# Side-chain swaps in a minibinder against dihydroneopterin aldolase

Our target was dihydroneopterin aldolase: MDKLILKGIRFHGHHGVPEAERQVGGHYEVDATLRCALANSGNTDALADTVNYAEVVARIVEIGTQQSFQLIEALAENIASVILEQFAVDEVHLTVKKLNPPIEQPIDYFAVEIFRNA

Our starting point was this 67-residue minibinder: SSKLEALLKYSNIYVRRENPNAIDPVRYLYKELKEILDRGEDISDDERRRIKDALRRAEEFIRRAEQ

Here is the predicted structure of the unmutated complex.
């Protein structure tokens, strides 16, 4: 199965249940694996025949920085929906991490992992 | 402002945890608080004192985390 793999997409976003957390913002990291056919673009060597990964990254960062969600699964759901709607992608596997979440106990991150089909 | 109170709250949480892996959020909070202090407008003397204290603690955290 052909895939495009995007790892380590980082941005500062304004998500969280507490209003104070949304006001301050925090650091996020997204991994995305996109199932799509690569044989045609591999034969034509034409950008128009493939999923432009730079545009996918830009859209993920746009959602992550310009919208505000209480739950990171809602952020993940919105990202998946936009990718499936706006790109020729059959399946999306996302991991969305909230890095160094501002809770009493130190942990490296809290994350959700989702799989969505067209 | 409510944003200032949030910045002070979260700066204190990260600094108290003493976890050097939190250096990125501490650097971010330092920058935001420094900008408010440098502008100087619309903050009371008490708020100014609280910001300076938070910046001092953040600087100490950053120094330790970089060693």
């Amino acid at each position: 199965m052909d895939k495009l793999i995007l790892k380590g997409i980082r941005f500062h976003g304004h998500h969280g249940v507490p209003e104070a957390e949304r006001q301050v913002g925090g650091h996020y990291e997204v991994d995305a694996t996109l199932r799509c056919a690569l044989a045609n673009s591999g034969n034509t060597d034409a950008l128009a025949d493939t999923v432009n990964y730079a545009e996918v990254v830009a859209r993920i960062v746009e959602i992550g920085t310009q919208q505000s969600f209480q739950l990171i699964e809602a952020l993940a759901e919105n990202i998946a929906s936009v990718i499936l709607e706006q790109f020729a992608v059959d399946e999306v596997h996302l991991t969305v991490k909230k890095l160094n979440p501002p809770i009493e106990q130190p942990i490296d991150y809290f994350a959700v992992e989702i799989f969505r089909n067209a | 402002s409510s944003k200032l109170e949030a910045l002070l709250k979260y700066s204190n949480i990260y600094v108290r945890r003493e976890n050097p892996n939190a250096i990125d959020p501490v650097r971010y909070l330092y920058k935001e608080l420094k900008e408010i202090l440098d502008r100087g407008e619309d903050i009371s003397d008490d708020e100014r004192r609280r910001i300076k204290d938070a910046l001092r603690r953040a600087e100490e955290f950053i120094r330790r985390a970089e060693q």

The site on the target had three parts: a helix carrying Ala20, Glu21, Gln23 and Val24, strands carrying His12 and His27, and a proline-rich loop from Asn100 to Asp108. The binder's first helix spanned the target's helix and loop, while its second helix reached the strands.

All the structures and binding outcomes here were computed, not measured. A script made each variant from the incumbent, meaning the best design so far.

## 1. Arginine 17 to glutamine

We began on the binder's first helix, where Arg17 hydrogen-bonded to the target's backbone at Pro101 and Ile103 and lay against Glu104 and Pro106. The binder bearing glutamine was predicted to far outperform the starting design, and it became the incumbent.

Gln17 kept the Ile103 bond and rested on Gln105 and Pro106, while binder Ala22 gained contact with target Asn100. Perhaps a shorter, neutral side chain fitted this loop more comfortably while still reaching its backbone.

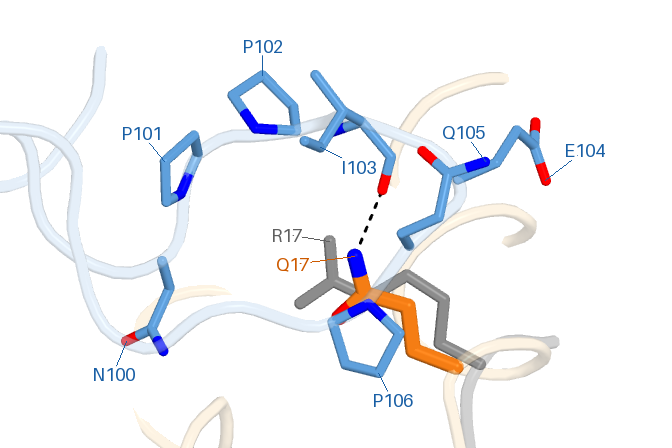
Arginine 17 to glutamine beside target Asn100 through Pro106, with the old side chain gray, the new one orange and the target's residues blue. Dashes in these pictures mark polar contacts in a single prediction; a bond that most other predictions lack is treated as absent in the text.

## 2. Isoleucine 13 to leucine

One turn away, binder Ile13 leaned on target Glu104. Under this swap, predicted affinity went up, and the leucine was carried forward.

Leu13 sat against target Pro102 and Ile103, although binder Ala22 lost its Asn100 contact. Moving the side chain's branch point probably let it trade a charged neighbor for more suitable nonpolar ones.

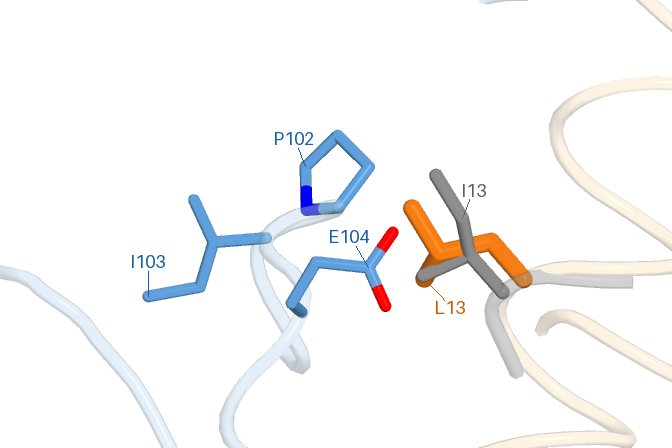
Isoleucine 13 to leucine, with target Pro102, Ile103 and Glu104.

## 3. Lysine 3 to tyrosine and aspartate 24 to tyrosine

Binder Lys3 only grazed target Gln23, and binder Asp24 hardly reached target His27. The two tyrosines, placed in the incumbent, shifted modelled binding favorably, and both stayed.

Tyr3 covered target Gln23 and Val24, while Tyr24 lay against target His12 and His27 and hydrogen-bonded to His12. Binder Ala22 regained Asn100, though binder Asn21 lost its bonds to Asn100 and Asp108, and binder Tyr28 its bond to the Val24 backbone. The added aromatic packing plausibly outweighed those losses, but we could not credit either swap alone.

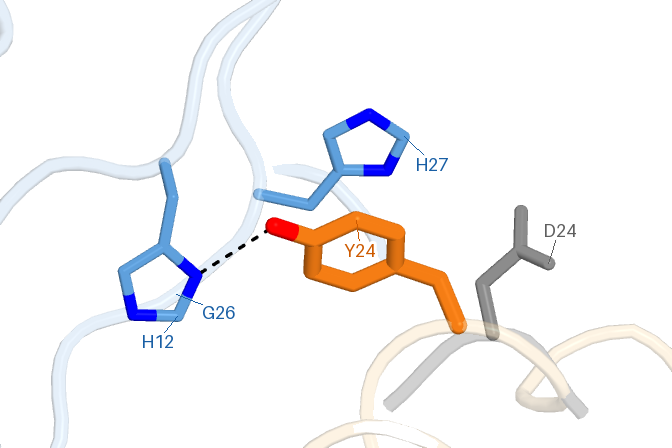
Aspartate 24 to tyrosine, with target His12, Gly26 and His27.

## 4. Tyrosine 3 to serine and tyrosine 10 to methionine

Binder Tyr3 rested on target Gln23 and Val24. Binder Tyr10 touched target Ala20, Glu21, Val24 and Pro102 and hydrogen-bonded to the Glu21 backbone. In the predictions, the binder bearing both swaps fell far short of the incumbent.

Ser3 hydrogen-bonded to Gln23, but binder Ser2 stopped doing so. Met10 lost Ala20 and the backbone bond. Giving up two broad rings likely cost more than the new polar contacts returned.

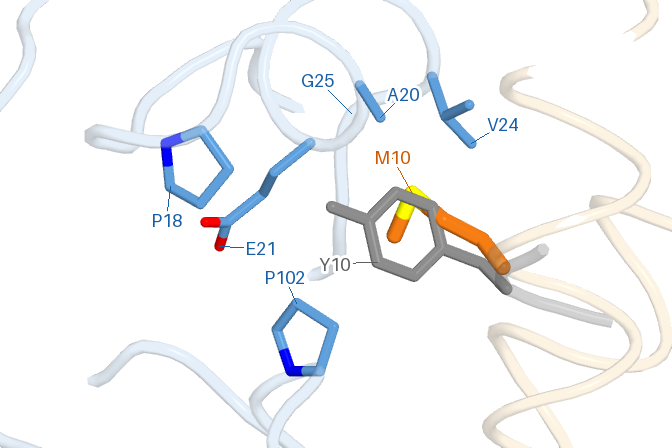
Tyrosine 10 to methionine, with target residues including Ala20, Glu21, Val24 and Pro102.

## 5. Leucine 7 to arginine and tyrosine 10 to glycine

Binder Leu7 pressed on target Val24, beside the binder's Tyr10, which bridged the target's helix and Pro102. Under these swaps, computed affinity went down sharply, and the incumbent stood.

The variant could not be placed reliably on the target, so we had no new contacts to read. Removing a ring while putting a charge near a valine may have spoiled the nonpolar patch.

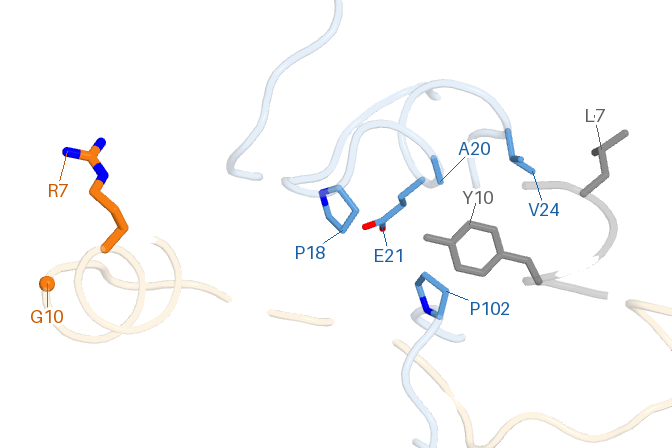
Leucine 7 to arginine and tyrosine 10 to glycine, laid onto the earlier design's pose near target Ala20, Glu21, Val24 and Pro102.

## 6. Leucine 7 to isoleucine and leucine 29 to isoleucine

Both binder leucines faced target Val24, with Leu7 in full contact and Leu29 just brushing it. The isoleucines, placed in the incumbent, left predicted binding about where it was and were not kept.

Ile7 still met Val24, and Ile29 made no lasting contact. Apparently either isomer could do the job at position 7.

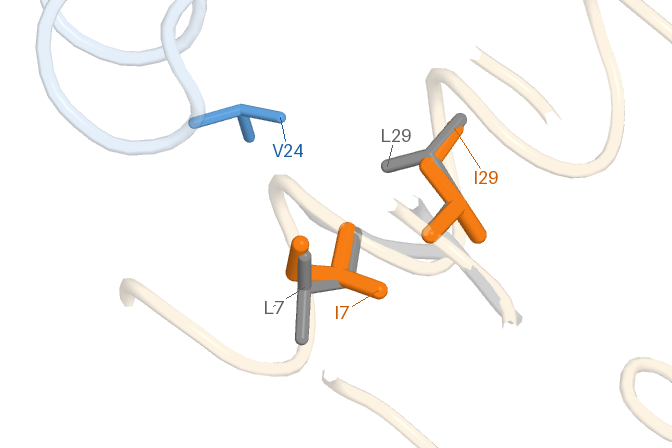
Leucines 7 and 29 to isoleucine, with target Val24.

## 7. Glutamine 17 to histidine

Back at the target's loop, binder Gln17 bonded to the Ile103 backbone and touched Pro106. The binder bearing histidine was predicted to perform like the incumbent, so glutamine stayed.

His17 preserved both contacts, added a bond to the Glu104 backbone and touched Gln105, while binder Asn19 lost Pro106. Those gains and that loss may have roughly cancelled.

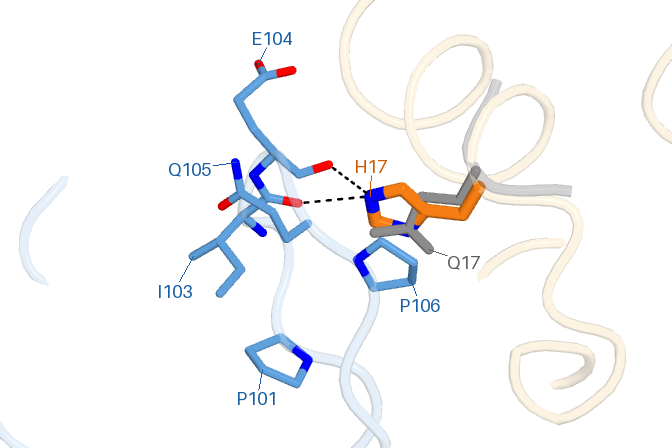
Glutamine 17 to histidine, with target Pro101 and Ile103 through Pro106.

## 8. Tyrosine 14 to phenylalanine and glutamine 17 to isoleucine

Binder Tyr14 lay on target Asn100 and Pro102 and bonded to the Asn100 backbone. Binder Gln17 held the Ile103 backbone and touched Pro106. Under the two swaps, expected affinity went down, and neither was retained.

Phe14 contacted Asn100, Pro101 and Pro102, and Ile17 contacted Glu104 and Pro106, but both backbone bonds were gone. Losing one or both probably hurt, despite a new bond from binder Asn21 to target Asp108.

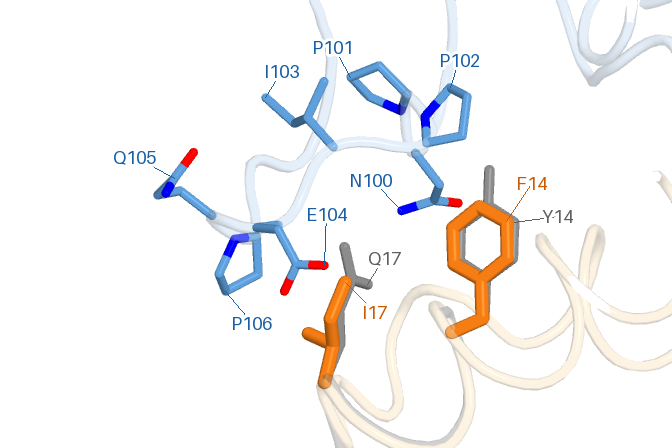
Tyrosine 14 to phenylalanine and glutamine 17 to isoleucine, with target Asn100 through Pro106.

## 9. Asparagine 19 to arginine and leucine 29 to phenylalanine

Asn19, in the binder's loop, rested on target Pro106, and binder Leu29 skimmed target Val24. This pair, placed in the incumbent, shifted computed binding unfavorably and was dropped.

Arg19 touched target Asn100 and Pro106 and bonded to the Ile107 backbone, and Phe29 settled on Val24. Elsewhere, binder Gln17 and Asn21 gained hydrogen bonds, but binder Tyr10 lost its Glu21 bond, Leu13 lost Ile103 and Ala22 lost Asn100. The bulkier residues may have made their contacts at the expense of better ones.

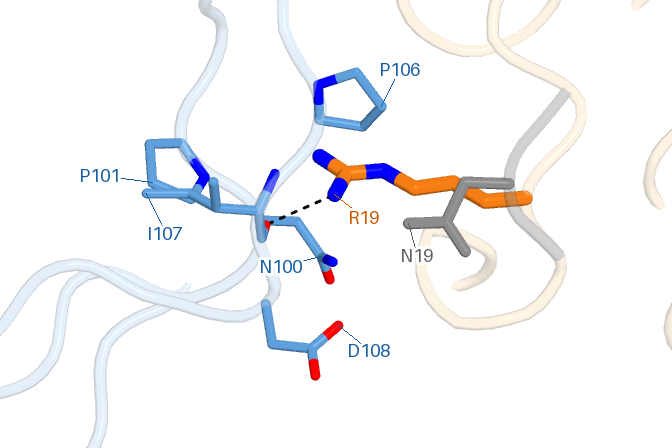
Asparagine 19 to arginine, with target Asn100, Pro101 and Pro106 through Asp108.

## 10. Aspartate 42 to glycine

Asp42 sat in a binder loop and had no consistent contact with the target. The binder bearing glycine performed like the incumbent in the predictions and did not replace it.

Gly42 also stayed clear of the target, which presumably explained why the swap mattered so little.

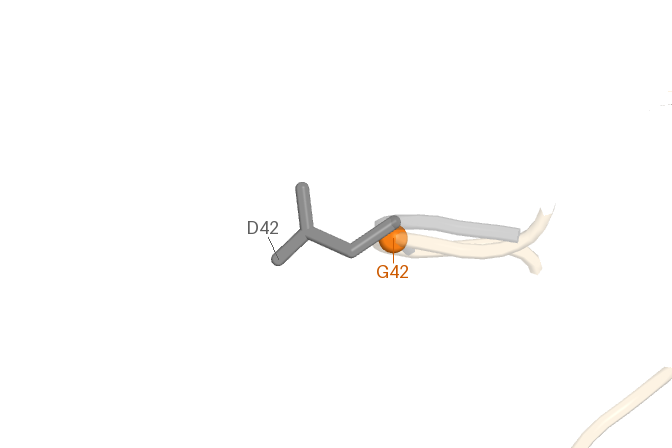
Aspartate 42 to glycine, with no target residue near enough to draw.

## 11. Alanine 22 to valine

Ala22, in the loop after the binder's first helix, touched target Asn100. Under this swap, modelled affinity fell steeply, so alanine remained.

Val22 still touched Asn100, while binder Tyr28 lost target Val24. The contacts did not readily explain so large an effect, though a branched side chain might have crowded the binder's loop.

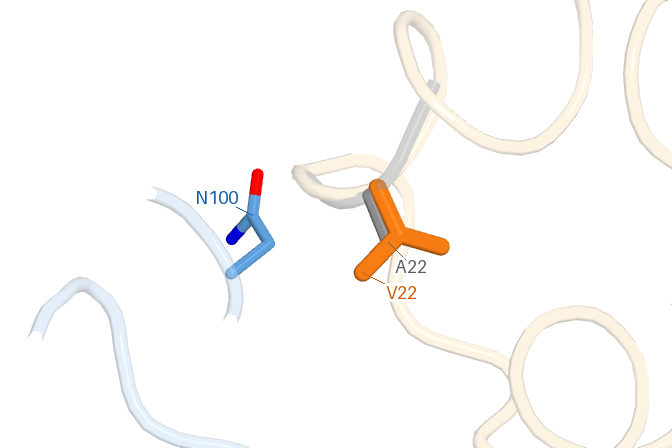
Alanine 22 to valine, with target Asn100.

## 12. Leucine 7 to threonine

Binder Leu7, you will recall, lay against target Val24. Threonine, placed in the incumbent, left predicted binding essentially unchanged and was not adopted.

Thr7 scarcely reached that valine, and binder Tyr10 and Tyr28 lost it too, but binder Leu29 moved into contact. That may have compensated, and position 7 seemed fairly forgiving.

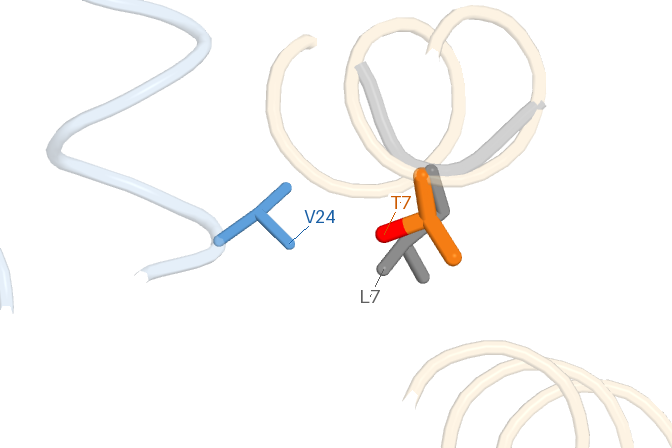
Leucine 7 to threonine, with target Val24.

## 13. Tyrosine 28 to arginine

On the binder's second helix, Tyr28 lay against target His12 and Val24 and hydrogen-bonded to His12. The binder bearing arginine was predicted to underperform the incumbent and was set aside.

Arg28 kept both kinds of contact with His12 and bonded to the Val24 backbone, but no longer packed against that valine. Binder Tyr24 lost its packing with His12, and Ala22 with Asn100. The ring's shape likely supplied something that hydrogen bonds could not replace.

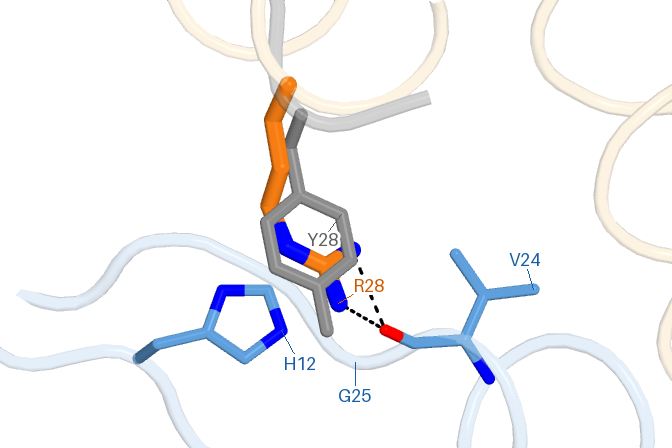
Tyrosine 28 to arginine, with target His12, Val24 and Gly25.

## 14. Glutamine 17 to asparagine and tyrosine 24 to lysine

Binder Gln17 engaged target Ile103 and Pro106, while binder Tyr24 engaged target His12 and His27. Under these swaps, predicted affinity went far down, and the incumbent held.

Asn17 kept glutamine's contacts, but Lys24 lost both histidines and sat near the target's Arg10, another positive charge. Binder Tyr28 also lost Val24, while Asn21 gained a bond to Asp108. Lost packing and repulsion made lysine the likelier culprit, although it was not tested alone.

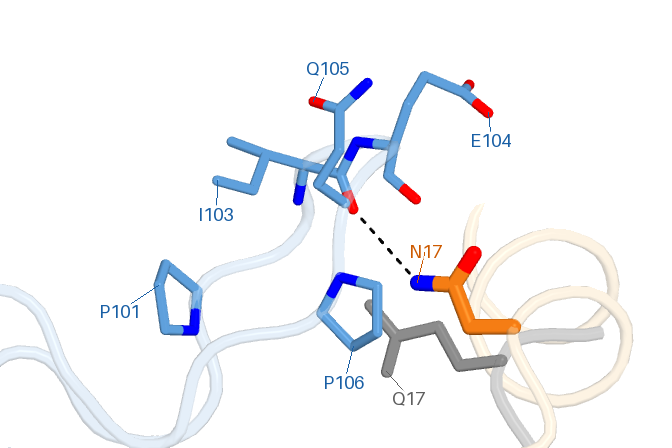
Glutamine 17 to asparagine, with target Pro101 and Ile103 through Pro106.

## 15. Tyrosine 10 to glycine

Binder Tyr10 spanned target Ala20, Glu21, Val24 and Pro102. Glycine, placed alone in the incumbent, shifted modelled binding unfavorably and was discarded.

Gly10 had no stable contact, and binder Ser2 lost its Gln23 bond, though Gln17 gained one to the Glu104 backbone. The missing ring probably left a gap. The decline was milder than in variant 5, suggesting that arginine at position 7 had added harm there.

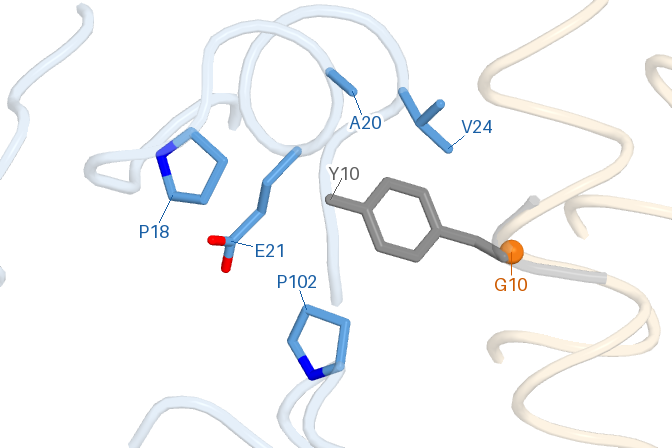
Tyrosine 10 to glycine, with target Pro18, Ala20, Glu21, Val24 and Pro102.

## 16. Glutamine 17 to serine

Binder Gln17 hydrogen-bonded to the target's Ile103 backbone and leaned on Pro106. The binder bearing serine was predicted to underperform the incumbent, which kept its place.

Ser17 lost the bond and only grazed Pro106, and binder Tyr28 came away from Val24. Serine was polar but apparently too short to reach the loop's backbone.

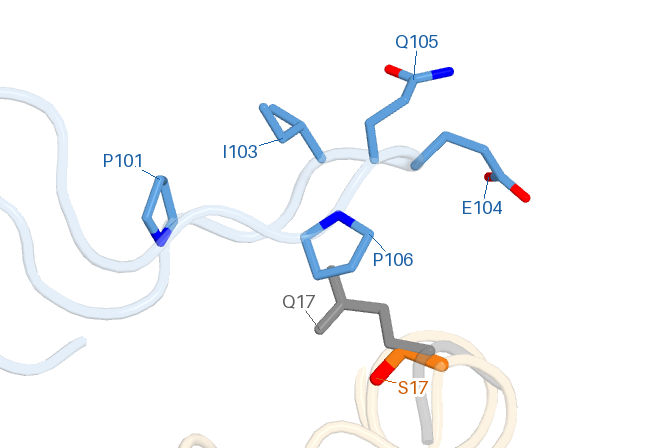
Glutamine 17 to serine, with target Pro101 and Ile103 through Pro106.

## What this target wanted from a binder

The best design overall was variant 3: SSYLEALLKYSNLYVRQENPNAIYPVRYLYKELKEILDRGEDISDDERRRIKDALRRAEEFIRRAEQ

It carried lysine 3 to tyrosine, isoleucine 13 to leucine, arginine 17 to glutamine and aspartate 24 to tyrosine. Its predicted binding was far better than the starting design's, and its confidently modelled interface included a salt bridge from binder Arg16 to target Glu104.

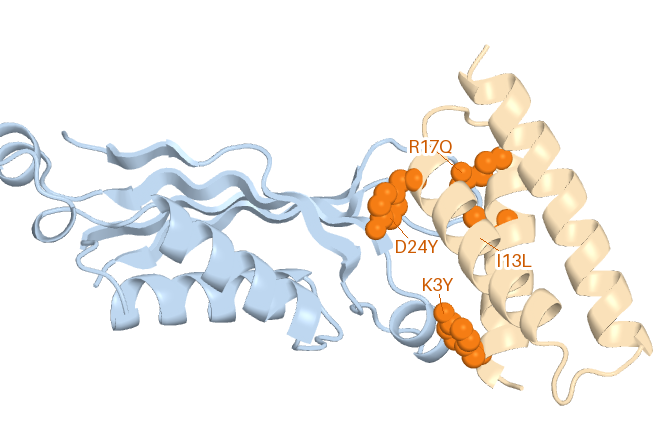
The whole final complex, with the target pale blue, the binder pale orange and the side chains that differ from the start as orange spheres.

So what did the predictions favor? Against the target's helix and strands, they favored tyrosines: at binder position 10 to bridge the helix and Pro102, at 28 to join His12 and Val24, and probably at 3 and 24, which were only changed alongside other positions. Against the target's loop, they favored leucine at 13, a small alanine at 22, and a neutral polar residue at 17 long enough to reach the Ile103 backbone, such as glutamine or histidine. The hydroxyl of binder Tyr14 may also have helped.

Binder position 7 tolerated isoleucine or threonine, and 42 tolerated glycine. The predictions argued against stripping the interface rings, enlarging position 22 to valine, putting arginine or serine at 17, and placing arginine at 28 or, less certainly, a positive charge at 7 or 24.